Q: How does a binder cover a greasy helical surface while also satisfying the polar and positively charged groups around it? That is the problem at this site on the putative acetyltransferase YvoF.

The target sequence is: MRRVERHRTEPINSLWFWYKTVNPLRAVFNFIVIYTARFVPFLPLKNSMYRLTGMKVGKNVSIGLMAMFDIFFPELIEIGDNTIIGYNSTILAHEYMVKEWGKGKVVIGKDVTIGTNVTILPGVIIGNGSTVSACSLVNRDVPDYAFVGGIPIKPLK

The starting minibinder, 89 residues long, is: SKEEKRAFLEFLEVTLRAFKEILEGMAAKVAAELAKIAAEAAAGGGSDKEKKDREEEREMLERDMFVIMVFKEIVEELQVKTARALAKV

Folding the sequences together gives this model.
Amino acid sequence: MRRVERHRTEPINSLWFWYKTVNPLRAVFNFIVIYTARFVPFLPLKNSMYRLTGMKVGKNVSIGLMAMFDIFFPELIEIGDNTIIGYNSTILAHEYMVKEWGKGKVVIGKDVTIGTNVTILPGVIIGNGSTVSACSLVNRDVPDYAFVGGIPIKPLK
Amino acid sequence: SKEEKRAFLEFLEVTLRAFKEILEGMAAKVAAELAKIAAEAAAGGGSDKEKKDREEEREMLERDMFVIMVFKEIVEELQVKTARALAKV
């Protein structure tokens, strides 16, 4: 079960009310910084750009090109020391649905390997030393030192 | 039209002011963290590892401050250009 704080909306789908869930100008600022950082190859500069939005990025984190992070609540994303995030992976801290929206903290531990094209949903903890195989959907917690993959993830070893 | 251009430039002024406030807030937070590290270093003590970890954190925060200042300078230049454009409308 993912740790997601949920809020019901009506009478139209929840995304129409996005401006009430976050400061609109802060969201635009976050978008510009995070989107630009996708194309920055110099890892220390890129990591500083992510921290500028409130993301917690540890020491020696390697974030691949084209990675995308939640623009509404980047401060809910934590990435532990020495972790690798592969190309084009997407880490989300919110979700909008027709009748509700939600937000949830994402904690990626230290020494984690996230493959390319991985999608991480809100409200999960990815344990220290774990590995998430390329092209996986992380919809639940990953234990420390586990090796998981698939859509949705399951143990691989 | 002149009216449309003025409206856009006024919205841009509001947006740039908000960005500068965000950047100044982040700068204050980083400065406070750097001051805390400086105080810990002046108090002395700690293992070789702890001293190395403190120095690594200081370097990381200084890079963060550099990035903040670069973005702030860009925003300030855009504020000047926006003000000049408004004066001509």
């Amino acid at each position: 079960m993912r740790r997601v704080e949920r809020h019901r909306t009506e009478p139209i789908n929840s995304l129409w009310f996005w401006y009430k869930t976050v400061n609109p100008l802060r969201a635009v600022f976050n978008f510009i910084v995070i989107y630009t950082a996708r194309f920055v190859p110099f890892l220390p500069l890129k990591n500083s750009m992510y921290r500028l939005t409130g993301m917690k990025v540890g020491k020696n984190v390697s974030i691949g090109l084209m990675a995308m992070f939640d623009i509404f609540f980047p401060e809910l994303i934590e990435i532990g020391d020495n972790t690798i995030i592969g190309y084009n992976s997407t880490i989300l801290a919110h979700e909008y649905m027709v009748k509700e929206w939600g937000k949830g903290k994402v904690v990626i531990g230290k020494d984690v390997t996230i493959g390319t094209n991985v999608t991480i949903l809100p409200g999960v903890i990815i344990g220290n030393g774990s590995t998430v195989s390329a092209c996986s959907l992380v919809n639940r917690d990953v234990p420390d030192y586990a090796f998981v993959g698939g859509i949705p993830i399951k143990p691989l070893k | 039209s002149k009216e449309e251009k003025r409206a856009f430039l006024e919205f841009l002024e509001v947006t740039l002011r908000a960005f500068k406030e965000i950047l100044e807030g982040m700068a204050a937070k980083v400065a406070a963290e750097l001051a805390k590290i400086a105080a810990e270093a002046a108090a002395g003590g700690g293992s070789d590892k702890e001293k190395k970890d403190r120095e690594e954190e200081r370097e990381m925060l200084e890079r963060d401050m550099f990035v903040i200042m670069v973005f702030k300078e860009i925003v300030e230049e855009l504020q000047v250009k926006t003000a000049r454009a408004l004066a001509k409308v």

A: It has to match both shape and chemistry. Every structure and binding effect here is computed rather than measured. Each design is compared with the incumbent, the best binder so far.

Q: Binder Phe71, in helix 2, rests against target Met49 and Leu52. Is binding better with Phe71→Glu?

A: No, it is predicted to be worse, and no reliable pose emerges. A carboxylate probably suits this nonpolar patch poorly.

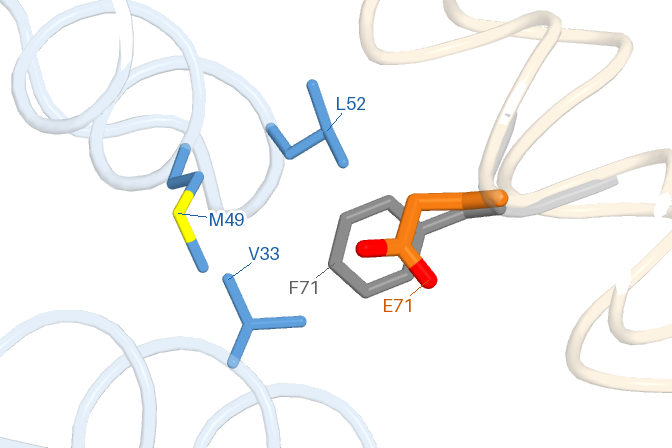
Phe71→Glu, with the old side chain gray, the new one orange, and target Val33, Met49 and Leu52 blue. Each close-up shows one of several predicted models, with close polar atoms joined by dashes; some don't hold up in repeat predictions, and the text doesn't count them.

Q: Binder Ile37, in helix 1, has no lasting target contact. What does Ile37→Val do?

A: Nothing notable; predicted binding holds steady. Valine makes no lasting contact either, and binder Glu56 loses its salt bridge to target Lys59 without evident cost.

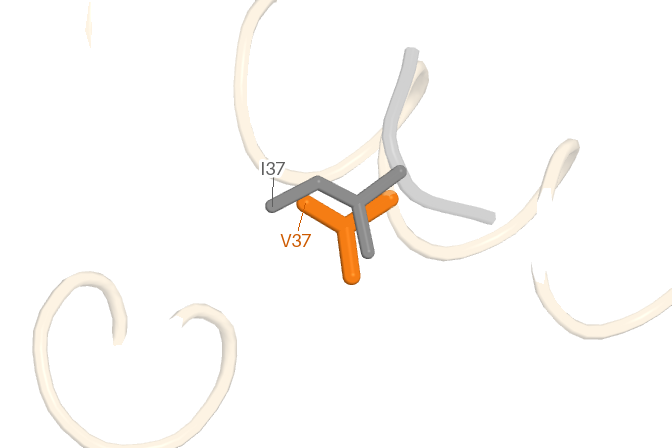
Ile37→Val, with no target residue near enough to draw.

Q: In helix 2, binder Glu56 pairs with target Lys59, while binder Asp64 hydrogen-bonds to target Ser48 and pairs with target Arg51. What happens with Glu56→Lys plus Asp64→Asn?

A: Predicted binding drops sharply, leaving no dependable pose. Removing both negative charges beside positive partners is the likely cause, though their shares cannot be separated.

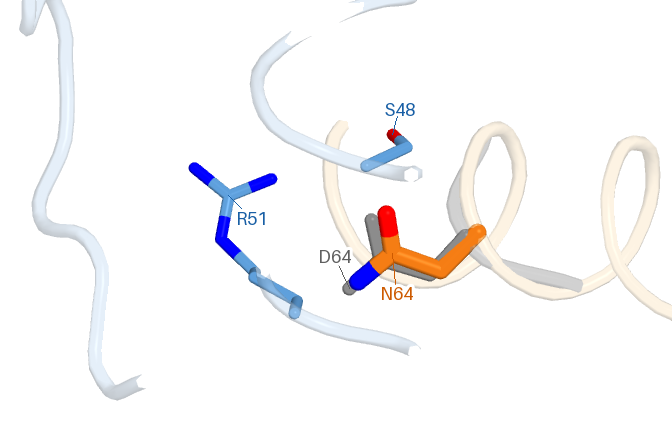
Asp64→Asn overlaid on the earlier pose, beside target Ser48 and Arg51.

Q: Binder Met26, in helix 1, leans on target Leu52. Met26→His: keep or toss?

A: Keep; modelled binding improves, making this the incumbent. Histidine retains that contact and hydrogen-bonds to the same leucine's backbone, which may explain the gain.

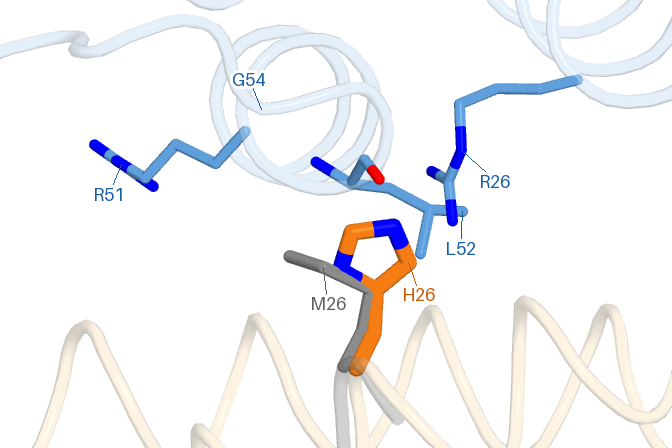
Met26→His among target Arg26, Arg51, Leu52 and Gly54.

Q: Binder Leu23 touches target Phe29 and Leu52, while binder Glu57 has no steady partner. Is the design worse after Leu23→Ile plus Glu57→Asp?

A: No, it is predicted to bind far better, and both carry forward. Ile23 contacts target Phe29, and Asp57 forms a salt bridge with target Lys59. Target Leu52 loses its hydrogen bond from binder His26 and its packing with binder Ile68. The new bridge plausibly helps, but neither substitution is tested alone.

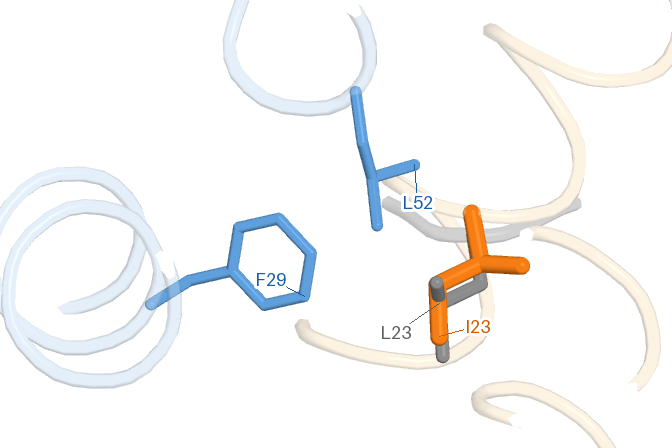
Leu23→Ile beside target Phe29 and Leu52.

Q: Binder His26 now lies against target Arg51 and Leu52, and binder Arg63 against target Pro44. True or false: His26→Arg plus Arg63→Leu loosens binding.

A: False; computed binding is roughly equal, so the incumbent stays. Binder Arg26 hydrogen-bonds to the backbone of target Arg51 and touches target Leu52, while Leu63 keeps the proline contact. Both seem adequate stand-ins.

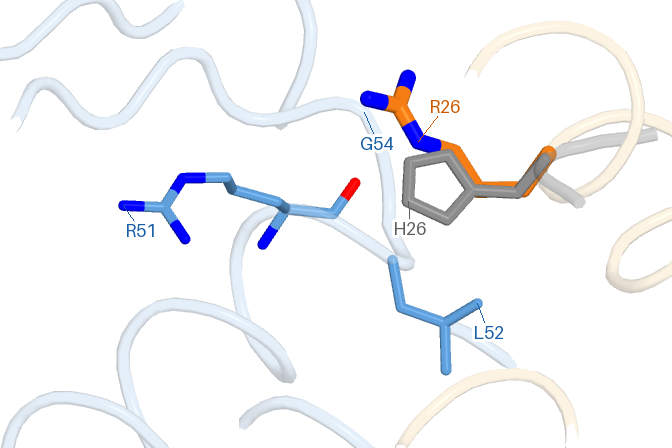
His26→Arg near target Arg51, Leu52 and Gly54.

Q: Binder Phe19, in helix 1, nestles among target Val28, Phe29 and Ile32. Is binding better with Phe19→His?

A: No, it is predicted to be about the same. Histidine loses target Ile32 but hydrogen-bonds to the backbone of target Leu25, perhaps an even trade.

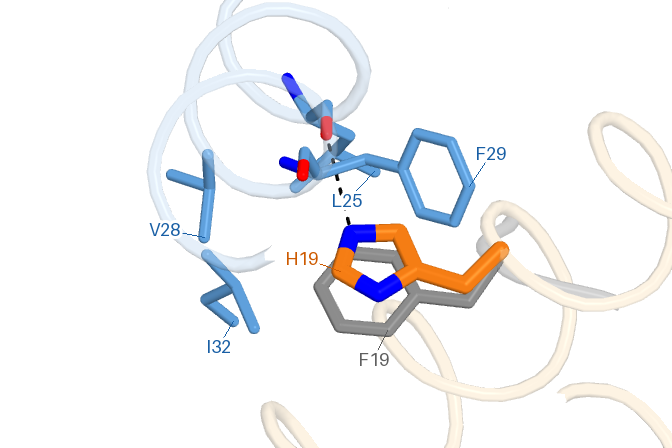
Phe19→His among target Leu25, Val28, Phe29 and Ile32.

Q: Binder Arg63 meets target Pro44, and binder Asp64 holds target Ser48 and Arg51. What does Arg63→Trp plus Asp64→Leu do?

A: It greatly weakens predicted binding, and the pose is uncertain. Leucine cannot make aspartate's polar bonds, and tryptophan's bulk may also hurt.

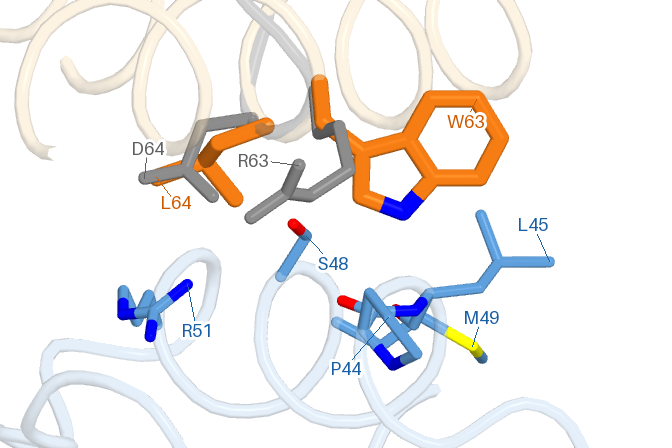
Arg63→Trp and Asp64→Leu overlaid on the earlier pose, near target Pro44, Ser48 and Arg51.

Q: Binder Ile37 still lacks a steady partner. What happens with Ile37→Val in this incumbent?

A: Binding is expected to stay put, presumably because valine also sits outside the interface.

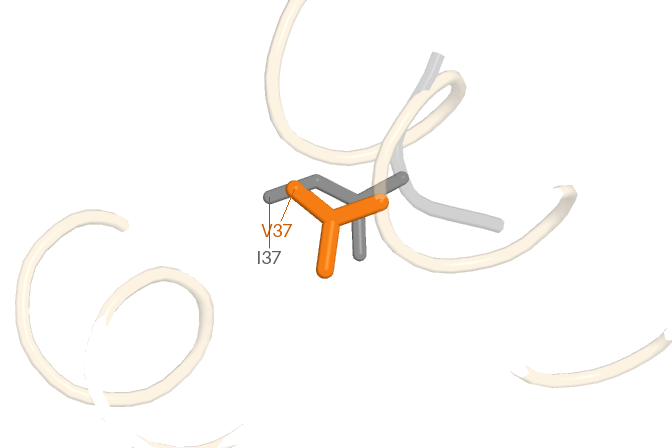
Ile37→Val, with no target residue within drawing range.

Q: Binder Phe19 contacts target Val28, Phe29 and Ile32; binder His26 contacts target Arg51 and Leu52. Phe19→Val plus His26→Tyr: keep or toss?

A: Toss; modelled binding is much worse. Tyrosine keeps histidine's neighbors, but valine reaches only target Phe29. Lost packing is a plausible cause, though the larger ring at 26 could contribute.

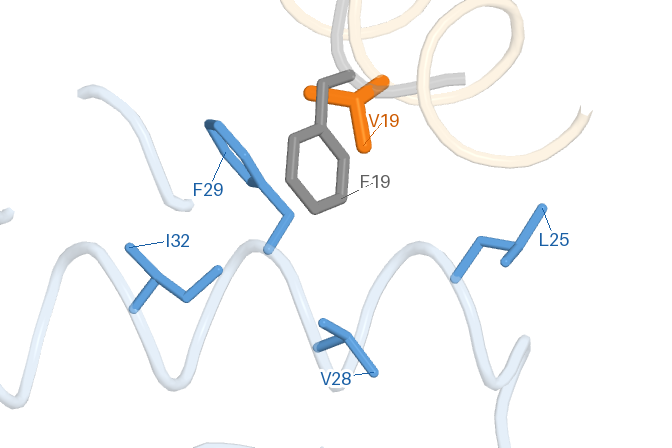
Phe19→Val facing target Leu25, Val28, Phe29 and Ile32.

Q: Binder Ile68, in helix 2, now only grazes target Leu52. Is the design worse after Ile68→Ala?

A: No, it is predicted to bind better and becomes the incumbent. Alanine grazes the same leucine, so the contacts do not explain the gain.

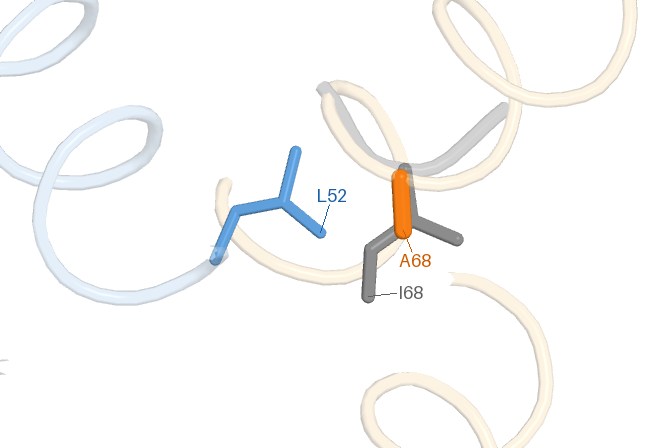
Ile68→Ala beside target Leu52.

Q: Binder Asp64 bonds with target Ser48 and Arg51. True or false: the Asp64→Glu design binds less tightly than the incumbent.

A: True, far less tightly in the prediction. The salt bridge survives, but the serine hydrogen bond goes, and binder Val67 loses target Met49. The extra methylene probably misplaces the carboxylate.

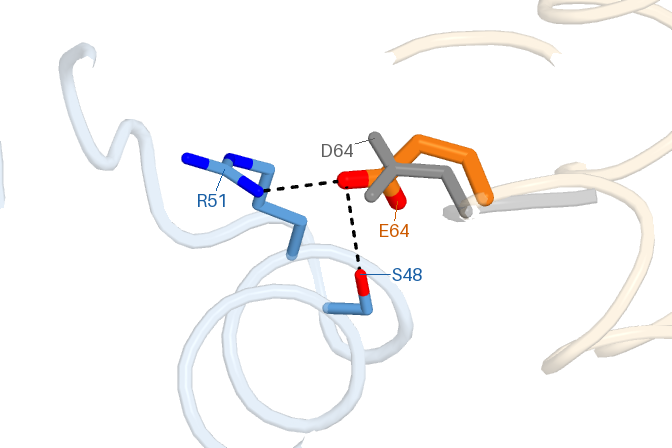
Asp64→Glu with target Ser48 and Arg51.

Q: Binder Arg63 rests on target Pro44. Is binding better with Arg63→Glu?

A: No, computed binding is about the same. Glutamate merely brushes target Pro44 and Ser48, and contacts elsewhere shift both ways. The charge here appears to matter little.

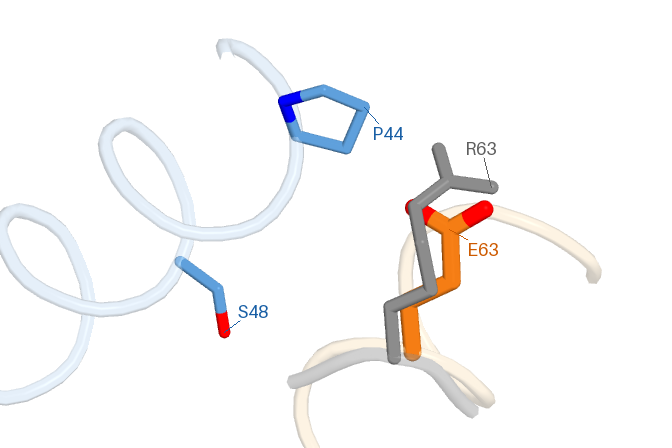
Arg63→Glu near target Pro44 and Ser48.

Q: Binder Phe11 skims target Leu25, and binder Val67 sits against target Ser48 and Met49. What does Phe11→Tyr plus Val67→Ala do?

A: It weakens predicted binding. Tyrosine still skims the leucine, but alanine scarcely reaches target Leu45 and Ser48, and binder Phe71 loses target Val33. Thinner packing along helix 2 may be responsible, though neither substitution is isolated.

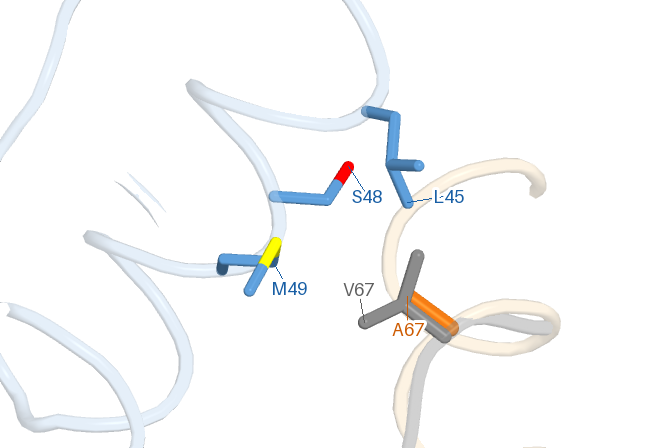
Val67→Ala facing target Leu45, Ser48 and Met49.

Q: Target Leu25 is brushed by binder Phe11 and met more fully by binder Ala18. What happens with Phe11→Leu plus Ala18→Phe?

A: Predicted binding hardly moves. Leu11 has no steady contact, while Phe18 spreads over target Asn23, Leu25 and Arg26. The added contact may be peripheral, or the substitutions may offset each other.

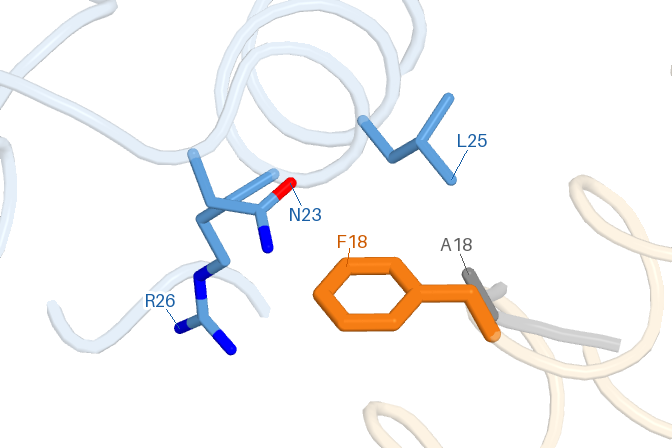
Ala18→Phe beside target Asn23, Leu25 and Arg26.

Q: Binder His26 touches target Arg51 and Leu52, now hydrogen-bonding to that arginine's backbone; binder Arg63 still meets target Pro44. His26→Arg plus Arg63→Leu in this incumbent: keep or toss?

A: Either; modelled binding is essentially unaffected, and the incumbent stays. Binder Arg26 preserves the backbone bond but brings like charge near target Arg51, while Leu63 contacts target Pro44 and Ser48. Gains and losses may cancel.

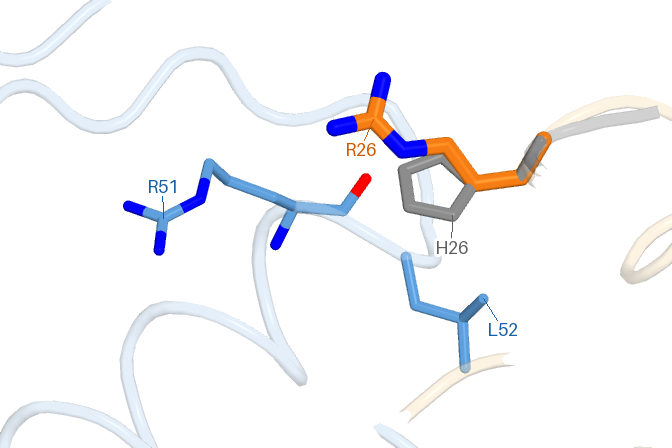
His26→Arg against target Arg51 and Leu52.

Q: Binder Val14 just reaches target Leu25, and binder Arg63 lies on target Pro44. Is the design worse after Val14→Lys plus Arg63→Leu?

A: No, it is expected to bind about the same. Lys14 settles against target Leu25 and Leu63 against target Pro44 and Ser48, perhaps offset by packing lost at binder Val67 and Phe71.

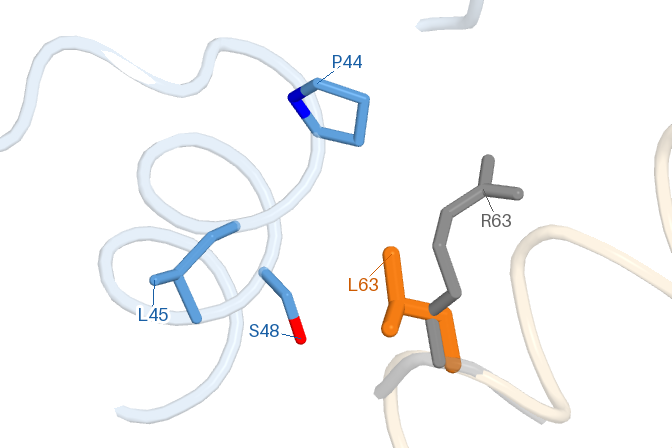
Arg63→Leu near target Pro44, Leu45 and Ser48.

Q: Binder His26 fits against target Arg51 and Leu52, with its backbone hydrogen bond. True or false: His26→Trp loosens binding.

A: True; predicted binding is far weaker, with no trustworthy pose. The rigid double ring probably cannot fit where compact histidine or a flexible chain can.

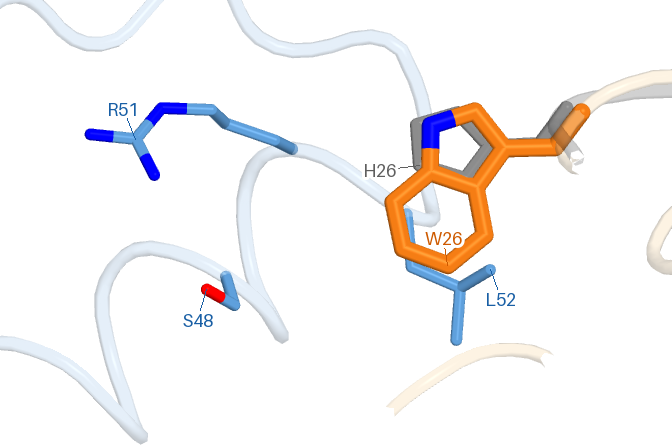
His26→Trp overlaid on the earlier pose, beside target Ser48, Arg51 and Leu52.

Q: Which design comes out best?

A: The one carrying Leu23→Ile, Met26→His, Glu57→Asp and Ile68→Ala. It is predicted to bind far better than the start, with a confidently modelled interface.

Its sequence is: SKEEKRAFLEFLEVTLRAFKEIIEGHAAKVAAELAKIAAEAAAGGGSDKEKKDREEDREMLERDMFVAMVFKEIVEELQVKTARALAKV

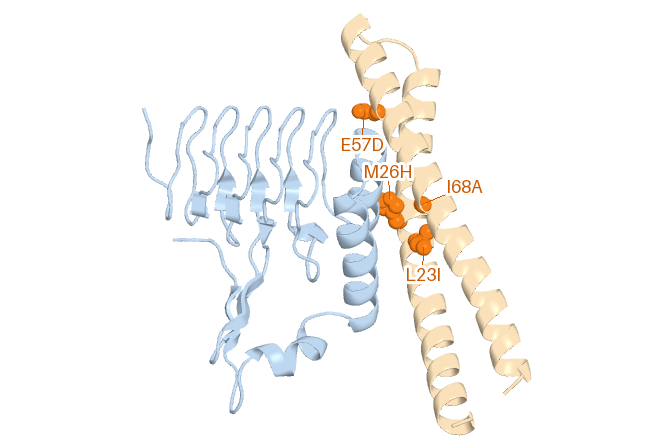
The final complex, with the target pale blue, the binder pale orange and the side chains changed from the start as orange spheres.

Q: What does this target want from a binder?

A: The predictions favor nonpolar packing from two helices, flanked by well-placed acids. Binder Phe19, Ile22 and Ile23 gather around target Phe29, while binder Val67 and Phe71 cover target Met49. Binder position 64 favors aspartate, which engages both target Ser48 and Arg51, and binder Asp57 pairs with target Lys59. On the binder, histidine suits position 26 and alanine suits 68, while 19 accepts histidine and 37 and 63 tolerate change.

The predictions argue against glutamate at 71, tryptophan at 26 and even a slightly longer acid at 64. Shrinking binder residue 19 or 67 also looks risky, though that evidence comes only from paired substitutions.